# Designing an antibody Fv against a Pseudomonas poae dehydratase

The target is a MaoC family dehydratase from Pseudomonas poae, possibly one domain of it.

Target sequence: MSKVRQGNFFEDFSVGMHIQHPTPRTLTEGDRSLYIGLTGSRDAIGSAETVSAALGFEKRPMEDFLVFNIAFGKTVPDISLNAIANLGYADVRFVRPVYAQDTLRVSSDVIGLRETSNGKAGIVYTRSVATNQRNEEVLTWVRWVMIHKRNKDGVSGINVIPSLPQEVAVQHFQALQVNAAAEVMFEATRSHFFGKTTARVSVSII

Starting Fv, with each chain numbered sequentially: VH: QVQLVQSGAEVKKPGSSVKVSCKASGGSFSFFFNGYSWVRQAPGQGLEWMGGIIPIFLAANYAQKFQGRVTITADESTSTAYMELSSLRSEDTAVYYCARAGFFKSLGVWGQGTTVTVSS VL: DIQMTQSPSSVSTSVGDRVTITCRASQDVYVLLAWYQQKPGKAPKLLIYDIDKLESGVPSRFSGSGSGTDFTLTISTLQPEDFATYYCQQSLSSRWTFGGGTKVDIK

Structure prediction before any mutation:
Amino acid sequence: MSKVRQGNFFEDFSVGMHIQHPTPRTLTEGDRSLYIGLTGSRDAIGSAETVSAALGFEKRPMEDFLVFNIAFGKTVPDISLNAIANLGYADVRFVRPVYAQDTLRVSSDVIGLRETSNGKAGIVYTRSVATNQRNEEVLTWVRWVMIHKRNKDGVSGINVIPSLPQEVAVQHFQALQVNAAAEVMFEATRSHFFGKTTARVSVSII
Amino acid sequence: QVQLVQSGAEVKKPGSSVKVSCKASGGSFSFFFNGYSWVRQAPGQGLEWMGGIIPIFLAANYAQKFQGRVTITADESTSTAYMELSSLRSEDTAVYYCARAGFFKSLGVWGQGTTVTVSS
Amino acid sequence: DIQMTQSPSSVSTSVGDRVTITCRASQDVYVLLAWYQQKPGKAPKLLIYDIDKLESGVPSRFSGSGSGTDFTLTISTLQPEDFATYYCQQSLSSRWTFGGGTKVDIK
Repeated sequence: MSKVRQGNFFEDFSVGMHIQHPTPRTLTEGDRSLYIGLTGSRDAIGSAETVSAALGFEKRPMEDFLVFNIAFGKTVPDISLNAIANLGYADVRFVRPVYAQDTLRVSSDVIGLRETSNGKAGIVYTRSVATNQRNEEVLTWVRWVMIHKRNKDGVSGINVIPSLPQEVAVQHFQALQVNAAAEVMFEATRSHFFGKTTARVSVSII
Repeated sequence: QVQLVQSGAEVKKPGSSVKVSCKASGGSFSFFFNGYSWVRQAPGQGLEWMGGIIPIFLAANYAQKFQGRVTITADESTSTAYMELSSLRSEDTAVYYCARAGFFKSLGVWGQGTTVTVSS
Repeated sequence: DIQMTQSPSSVSTSVGDRVTITCRASQDVYVLLAWYQQKPGKAPKLLIYDIDKLESGVPSRFSGSGSGTDFTLTISTLQPEDFATYYCQQSLSSRWTFGGGTKVDIK
């Protein structure tokens, strides 16, 4: 009970542990409007029904970074409430569009654990998955974070480090057909929305 | 194969502002997730971290020395980071580097540097 | 802010020698310690991150060690192209800092 209120410490994680983050989140048009106001985003695909329909989307899709921020936030109480520092992200994939009124649920698997060289903190590697209300994956990522230990003098000796990809070009697959008028608008919009149709999101191991 | 290309050298008068750009090429999406730093080096001096930004989290941090004079921004649509330094003085004469953060918040990719000269 | 103190400020040495550069942090920086090489007129180049992990393409004669507050960069067999200034850097705090640098000159 009291440990749940304080979040997890390094010793609370084990390799292979599955965490179902408890609170689903329904996205709304209000989320989009706030995100645009905070960021100044000029997402034409998500801001115009005619553009998104011409590209074959069901509705105006939510911006990928908005979706990521919402999904990432769901993991914080369980994974990084007691964090010292974020250490990196890898293999970030935007698998399916997310629309207003979609409900996301996030889960994470612990794929690695390492103590720091002086044993005073631990590093937790997780793979996280966001799914919609139809249990379809919409977003996945790998993250690792340095977390406080409950007992700074304890020594576990655990050293399971996952194999993470080196930095690669991020590819974001462009699967939709466009007509000539939508193609002109789409080109201008695409350079403002992502700027890269052949890039796939990735974070390198350096 | 990410490359960072910075805007060209600038000559400025005291009291003015300079804005240096840093464009990422090679299609790397990691521009958005681990962020960018700006580091300067005055003639004959060491490296001085000015600040950085992690665009996806809308988070910018500044060295205390530059707080209030520096603004670091990013434009994801053009894959470009910016650093603006205001109220320039002669001691701001330096080479200004942008650098992309990678794993363990290390600076693995550096721009070519932008020389800013502040003189009357 | 976390202060990073490098020593020595310079060293004169010969090709083939072992070079050791130290860096001390004013507080525990855990694993968030990196080393950079800079040649005159060039941008810095990352050598080592995570205390002892070599960046891709960095020769194996470079190595890092240390923990907590005390860190070391070692060049096992100095080569002519290793003539440069070396910097340590912490990224634990929200305000990153570099060491003052160590200039490695050929004798």

All structures and binding effects here are computed rather than measured, and would need testing in the lab.

## First contacts across the heavy and light chains

The heavy-chain variant p.Phe29Val/p.Ile56Val was predicted to bind about as tightly as the parent sequence. In CDR-H1, Phe29 had lain against target Phe65, Val170 and Phe194, whereas valine reached only Val170. In CDR-H2, Val56 preserved the packing against target Phe65 and Phe68 and the backbone hydrogen bond to Asn69. The pose shifted, and neither mutation was kept.

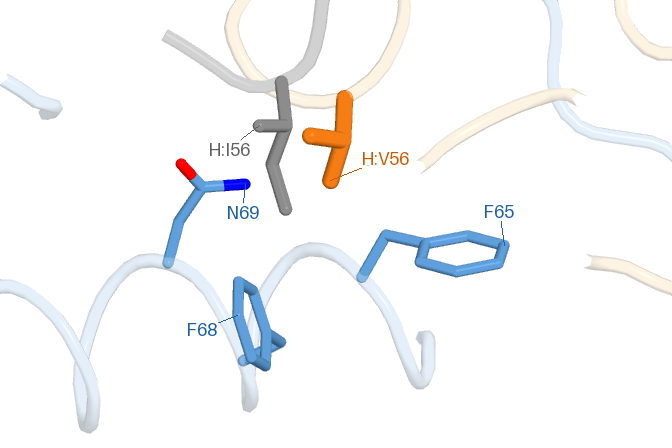
Heavy-chain p.Ile56Val beside target Phe65, Phe68 and Asn69, with the old side chain in gray, the new one in orange and target residues in blue. Each close-up shows one of several predicted models, with close polar atoms joined by dashes; the description keeps to bonds found in a majority of the models.

Heavy-chain p.Lys105Arg, in CDR-H3, left predicted binding essentially unchanged. Lysine had only grazed target Ala85, Asn86 and Leu87. In a shifted pose, arginine rested against Ala85 and Ile206 and hydrogen-bonded to the Asn86 backbone, but these additions brought no clear benefit.

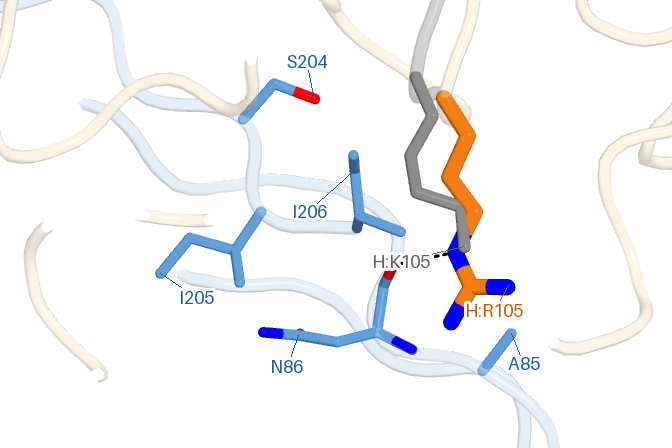
Heavy-chain p.Lys105Arg with target Ala85, Asn86 and Ile206.

Combining heavy-chain p.Gly102Tyr with light-chain p.Leu32Phe gave a far poorer predicted binder. The glycine had brushed target Leu87, while the leucine, in CDR-L1, had packed against Leu87 and Met146. The variant could not be placed reliably on the target. Two added rings may have crowded this spot, though either mutation could have been responsible.

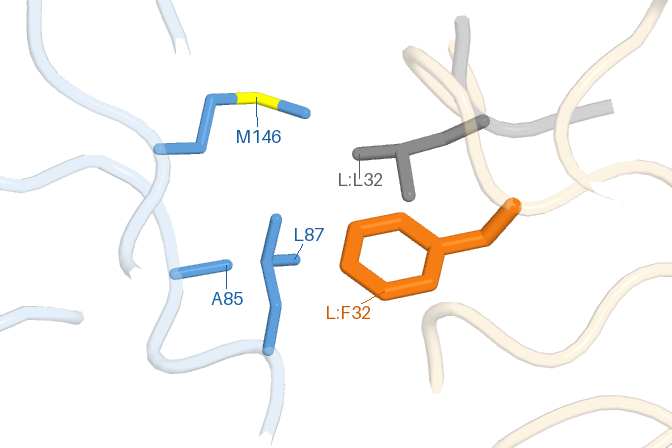
Light-chain p.Leu32Phe with target Ala85, Leu87 and Met146.

Heavy-chain p.Gly108Asp was computed to be neutral. The pose moved, but neither residue at this CDR-H3 position made lasting contact with the target, which probably explains why the added charge mattered little.

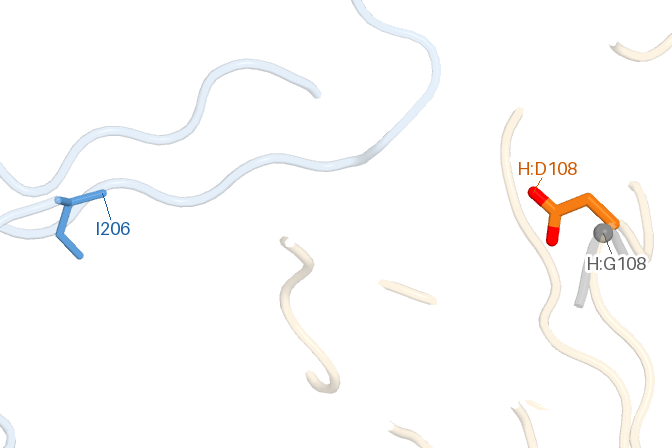
Heavy-chain p.Gly108Asp and target Ile206.

The light-chain variant p.Asp50Trp/p.Ile51Thr was predicted to bind much more weakly. In CDR-L2, Asp50 had formed a salt bridge with target Arg114, and Ile51 had skimmed Ser117. No dependable pose emerged. Trading the arginine's charge partner for a bulky ring is a plausible cause, but the two mutations were not separated.

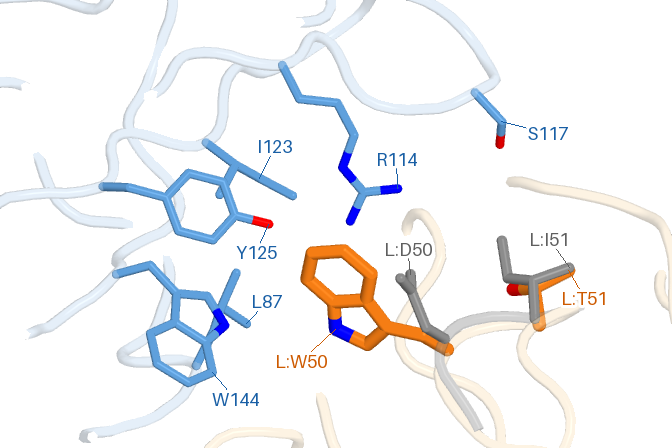
Light-chain p.Asp50Trp/p.Ile51Thr laid onto the parent's pose, near target Arg114, Ser117 and Tyr125.

## Around the target's Val168 and Trp144

With heavy-chain p.Asn34His, the Fv became a better predicted binder. This CDR-H1 asparagine had no stable target contact, while histidine packed against target Val168, suggesting that its ring supplied useful nonpolar contact. The gain came even though light-chain Asp28 lost its hydrogen bond to target Asn118 and light-chain Tyr30 left target Lys120. This variant became the parent sequence.

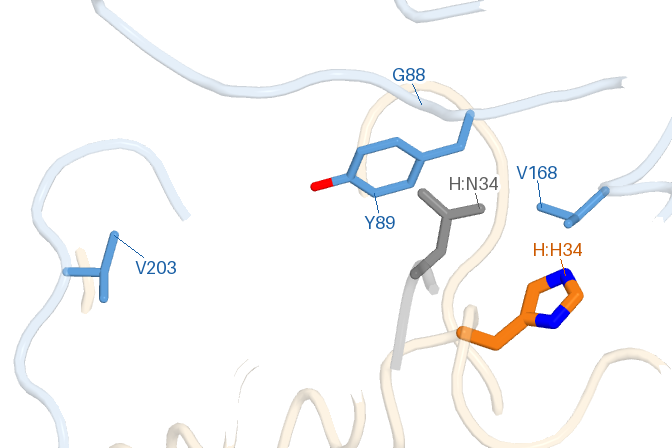
Heavy-chain p.Asn34His with target Gly88, Tyr89 and Val168.

Heavy-chain p.Phe103Glu was computed to be unfavorable. The CDR-H3 phenylalanine had lain against target Trp144 and the loop from Pro165 to Val168. Glutamate kept Trp144 and gained a salt bridge to Arg200 and a backbone hydrogen bond to Ser202. However, the pose shifted, and packing against target Phe94, Met146 and Leu87 was lost elsewhere. The polar contacts apparently could not replace the ring.

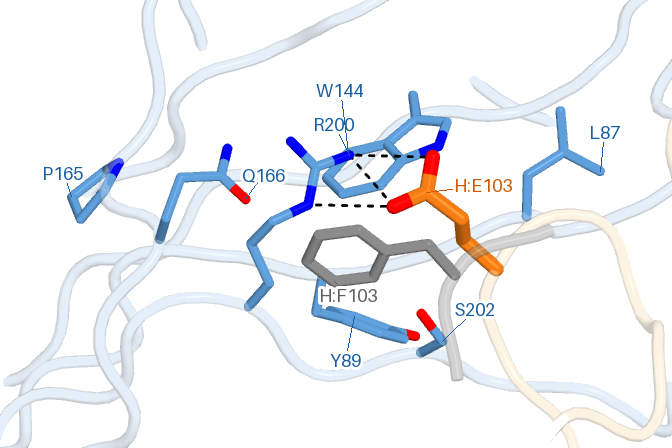
Heavy-chain p.Phe103Glu with target Trp144, Pro165, Gln166, Arg200 and Ser202.

## CDR-L1 and the target's Arg114 region

Light-chain p.Val31Asp made no appreciable difference to predicted binding. Valine had simply touched target Thr116. Aspartate retained that contact, formed a salt bridge with Arg114, and hydrogen-bonded to the side chain and backbone of Ser117. The pose shifted, restoring the light-chain contacts with target Asn118 and Lys120. The cost of stripping water from a carboxylate may have offset these gains, and the parent stayed as it was.

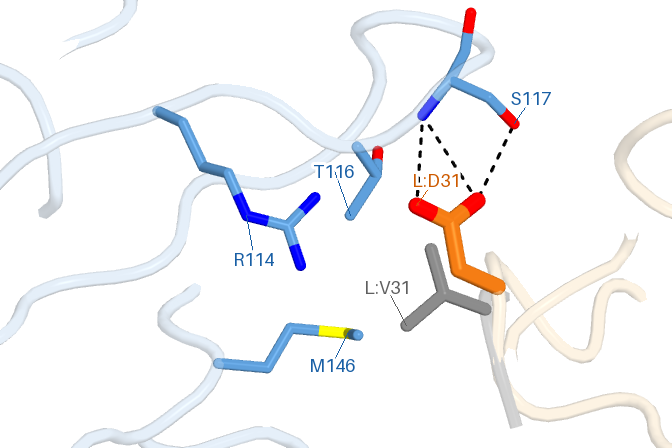
Light-chain p.Val31Asp with target Arg114, Thr116 and Ser117.

Heavy-chain p.Phe32Met together with light-chain p.Val31Asp was predicted to bind more tightly. Asp31 made the same contacts as before, and Met32 took over the phenylalanine's packing against target Phe65. In the shifted pose, heavy-chain Phe29 also reached Phe65, heavy-chain framework residues Asp75 and Ser77 engaged target Arg42, and light-chain Lys53 no longer sat near the like-charged target Arg114.

Since Asp31 alone had been neutral, the flexible methionine may have helped the Fv settle, though it was never tried by itself. Both mutations entered the parent sequence.

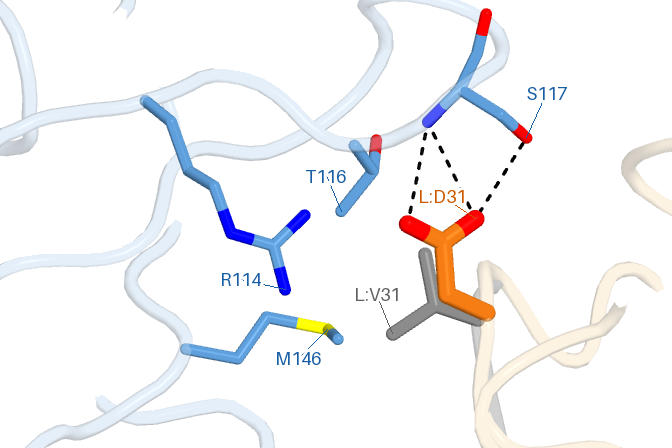
Light-chain p.Val31Asp, from the double variant, with target Arg114, Thr116 and Ser117.

## Near the target's Tyr89, Leu87 and Ser117

Predicted binding held steady with heavy-chain p.Ile54Leu/p.Lys105Arg. Leu54, in CDR-H2, just reached target Tyr89, where isoleucine had made no regular contact, and Arg105 again engaged target Ala85 and the Asn86 backbone. As the pose moved, CDR-H1 gained contacts with target Val168, Val170 and Tyr89 but shed others with Phe65, His172 and Phe94, seemingly an even trade.

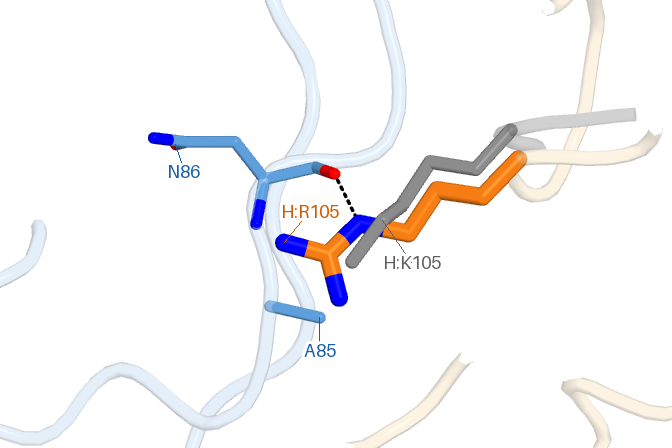
Heavy-chain p.Lys105Arg, from the double variant, with target Ala85 and Asn86.

Heavy-chain p.Phe57Leu paired with light-chain p.Asp50Asn yielded a poorer predicted binder. Phe57, in CDR-H2, had nestled among target Phe68, Phe72 and Tyr89, whereas leucine only brushed Asn69 and Tyr89. Uncharged Asn50 could not sustain the salt bridge to target Arg114, and heavy-chain Asp75 lost its bridge to target Arg42. The penalty could not be assigned to either mutation alone.

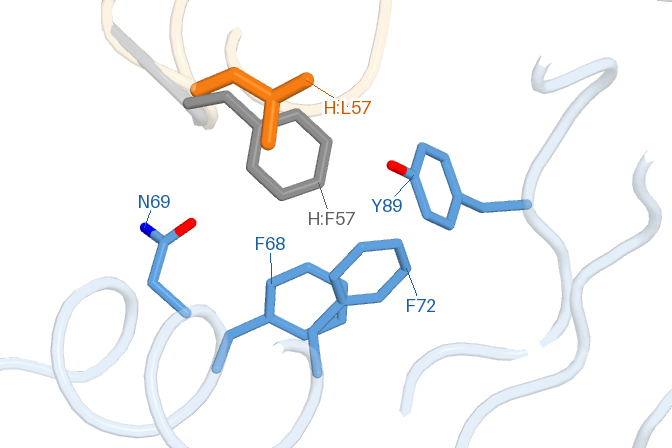
Heavy-chain p.Phe57Leu with target Phe68, Asn69, Phe72 and Tyr89.

Heavy-chain p.Phe104Met was predicted to bind much like the parent. The CDR-H3 phenylalanine had packed against target Leu87, Arg114 and Trp144 and shared a backbone hydrogen bond with Leu87. Methionine kept only the Leu87 packing, and the framework contacts with target Arg42 disappeared. The contacts do not explain why so much loss was tolerated.

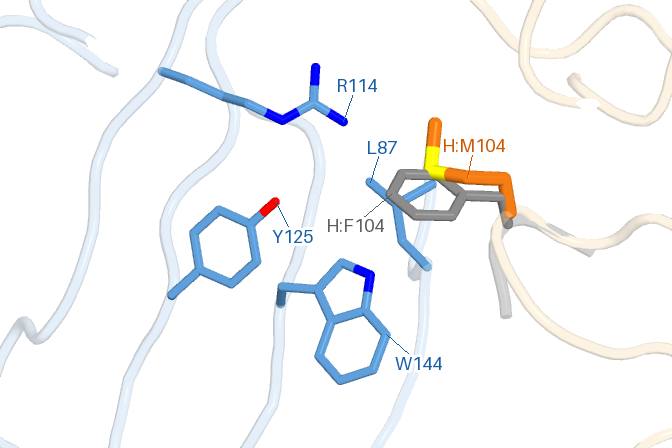
Heavy-chain p.Phe104Met with target Leu87, Arg114 and Trp144.

For light-chain p.Asp28Glu/p.Asp31Ser, the computed effect was unfavorable. The longer Glu28 lost the hydrogen bond to target Asn118. Ser31 still touched target Thr116 but gave up the bonds to Arg114 and Ser117. The pose shifted, also separating light-chain Leu32 from target Leu87 and heavy-chain Asp75 from target Arg42. Disrupting this polar network probably hurt, although each mutation's share is unknown.

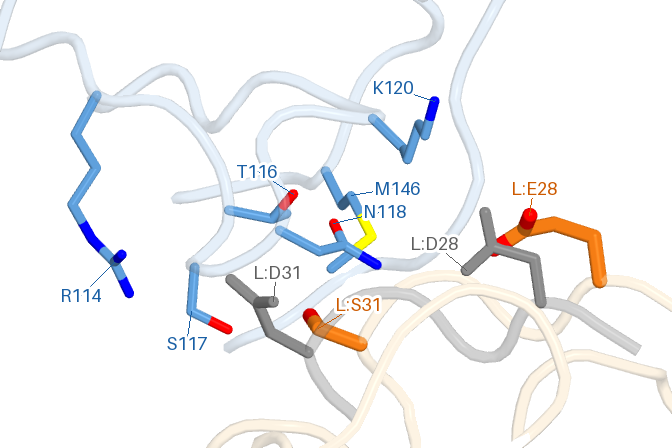
Light-chain p.Asp28Glu/p.Asp31Ser with target Arg114, Thr116, Ser117 and Asn118.

## The heavy chain's hydrophobic face

On its own, heavy-chain p.Ile54Leu was neutral in the predictions. Leucine again made only glancing contact with target Tyr89. Heavy-chain Phe33 exchanged target Phe94 for Tyr89, and heavy-chain Phe103 picked up target Pro165. This peripheral position seemed to accept either isomer.

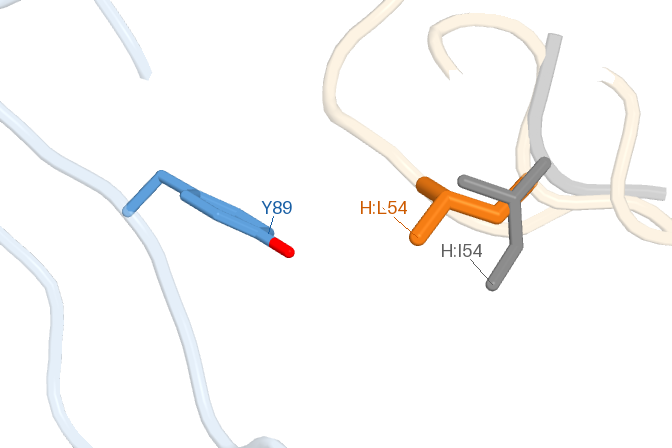
Heavy-chain p.Ile54Leu beside target Tyr89.

The heavy-chain variant p.Phe29Leu/p.Ile56Val was neither a better nor a poorer predicted binder. Leu29 kept target Phe65, Val170 and His172 but lost Phe94, while Val56 again reproduced the isoleucine's contacts. The salt bridge to target Arg42 was lost too. As in the first variant, smaller nonpolar side chains appeared sufficient here.

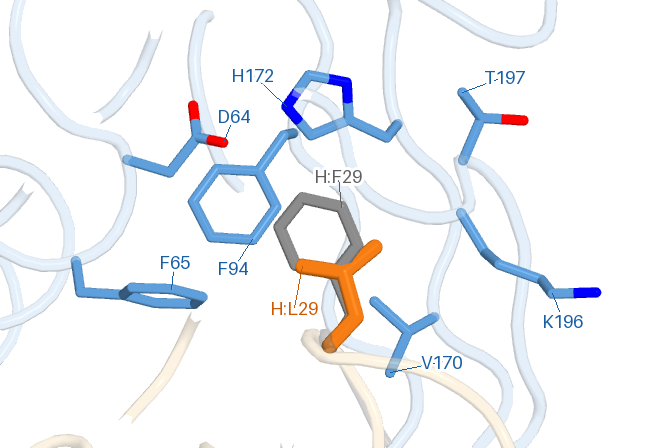
Heavy-chain p.Phe29Leu with target Phe65, Phe94, Val170 and His172.

Heavy-chain p.Phe57His with light-chain p.Ile51Leu produced no clear change in predicted binding. Histidine left target Phe68 and Phe72 but packed against and hydrogen-bonded to Tyr89. Leu51, like isoleucine, scarcely reached target Ser117. Phenylalanine thus seemed replaceable at position 57, hinting that the earlier p.Phe57Leu variant suffered from losing either a ring there or the charge of light-chain Asp50.

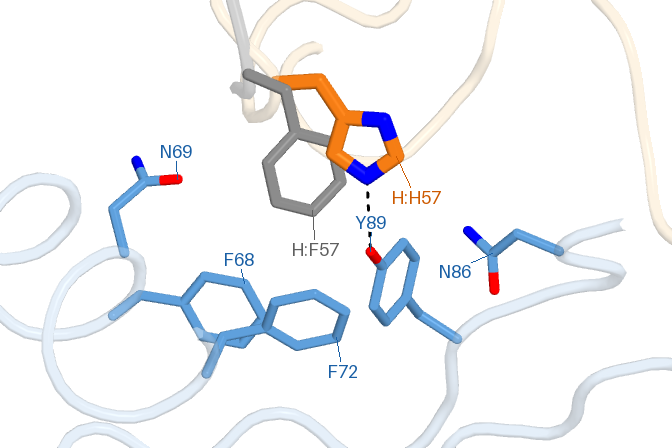
Heavy-chain p.Phe57His with target Phe68, Phe72 and Tyr89.

Heavy-chain p.Ile56Val/p.Phe103Trp was also predicted to match the parent. Val56 preserved the usual contacts. Trp103 stayed against target Trp144 and reached Leu164 in place of Gln166 and Glu167. Set beside the glutamate result, this suggested that the site suits an aromatic ring but gains little from a larger one.

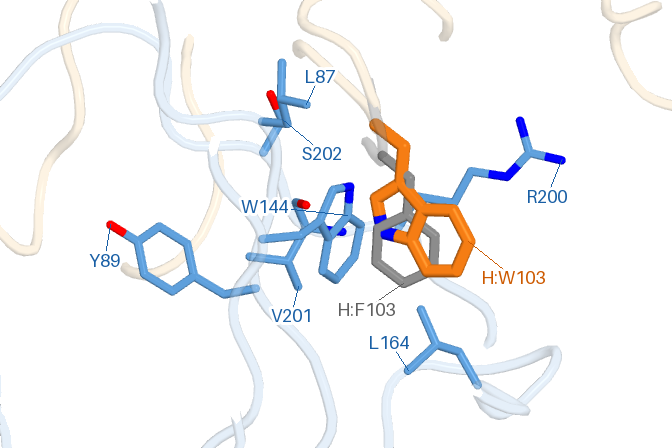
Heavy-chain p.Phe103Trp with target Leu87, Trp144 and Leu164.

## What this target wants from a binder

The best design carried heavy-chain p.Phe32Met/p.Asn34His and light-chain p.Val31Asp. It was a better predicted binder than the starting Fv, with a confidently modelled interface.

Final sequence: VH: QVQLVQSGAEVKKPGSSVKVSCKASGGSFSFMFHGYSWVRQAPGQGLEWMGGIIPIFLAANYAQKFQGRVTITADESTSTAYMELSSLRSEDTAVYYCARAGFFKSLGVWGQGTTVTVSS VL: DIQMTQSPSSVSTSVGDRVTITCRASQDVYDLLAWYQQKPGKAPKLLIYDIDKLESGVPSRFSGSGSGTDFTLTISTLQPEDFATYYCQQSLSSRWTFGGGTKVDIK

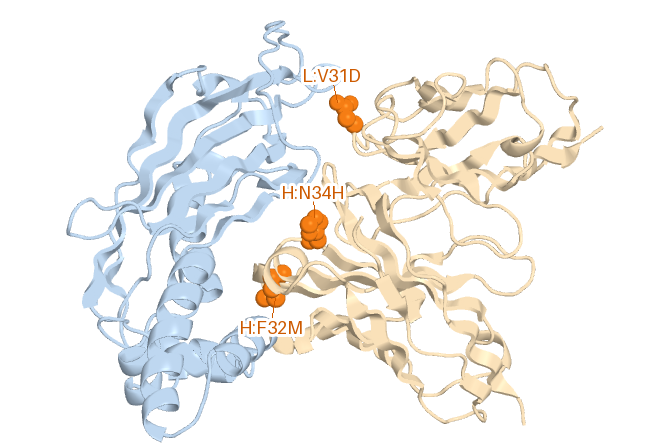
The final complex, with the target in pale blue, the binder in pale orange and side chains that differ from the start as orange spheres.

The predictions favor a nonpolar heavy-chain surface over target Phe65, Phe68 and Phe94, supplied by Phe29, Met32, Phe33 and Ile56, with smaller side chains tolerated at 29 and 56. Heavy-chain His34 against target Val168 was the only mutation to improve predicted binding by itself. Rings appear suitable at heavy-chain 57, beside target Tyr89, and 103, against target Trp144. Heavy-chain 104 accepted phenylalanine or methionine against target Leu87.

On the light chain, the predictions favor aspartates at 50 and 31 facing target Arg114, the latter in combination with heavy-chain Met32. Light-chain Asp28 bonded to target Asn118, while Tyr30 and Leu32 covered target Met146.

They argue against glutamate at heavy-chain 103 and, on the evidence of paired mutations only, against replacing those light-chain aspartates or adding rings at both heavy-chain 102 and light-chain 32. Extra polar contacts alone, such as those of heavy-chain Arg105, were not enough to tighten predicted binding.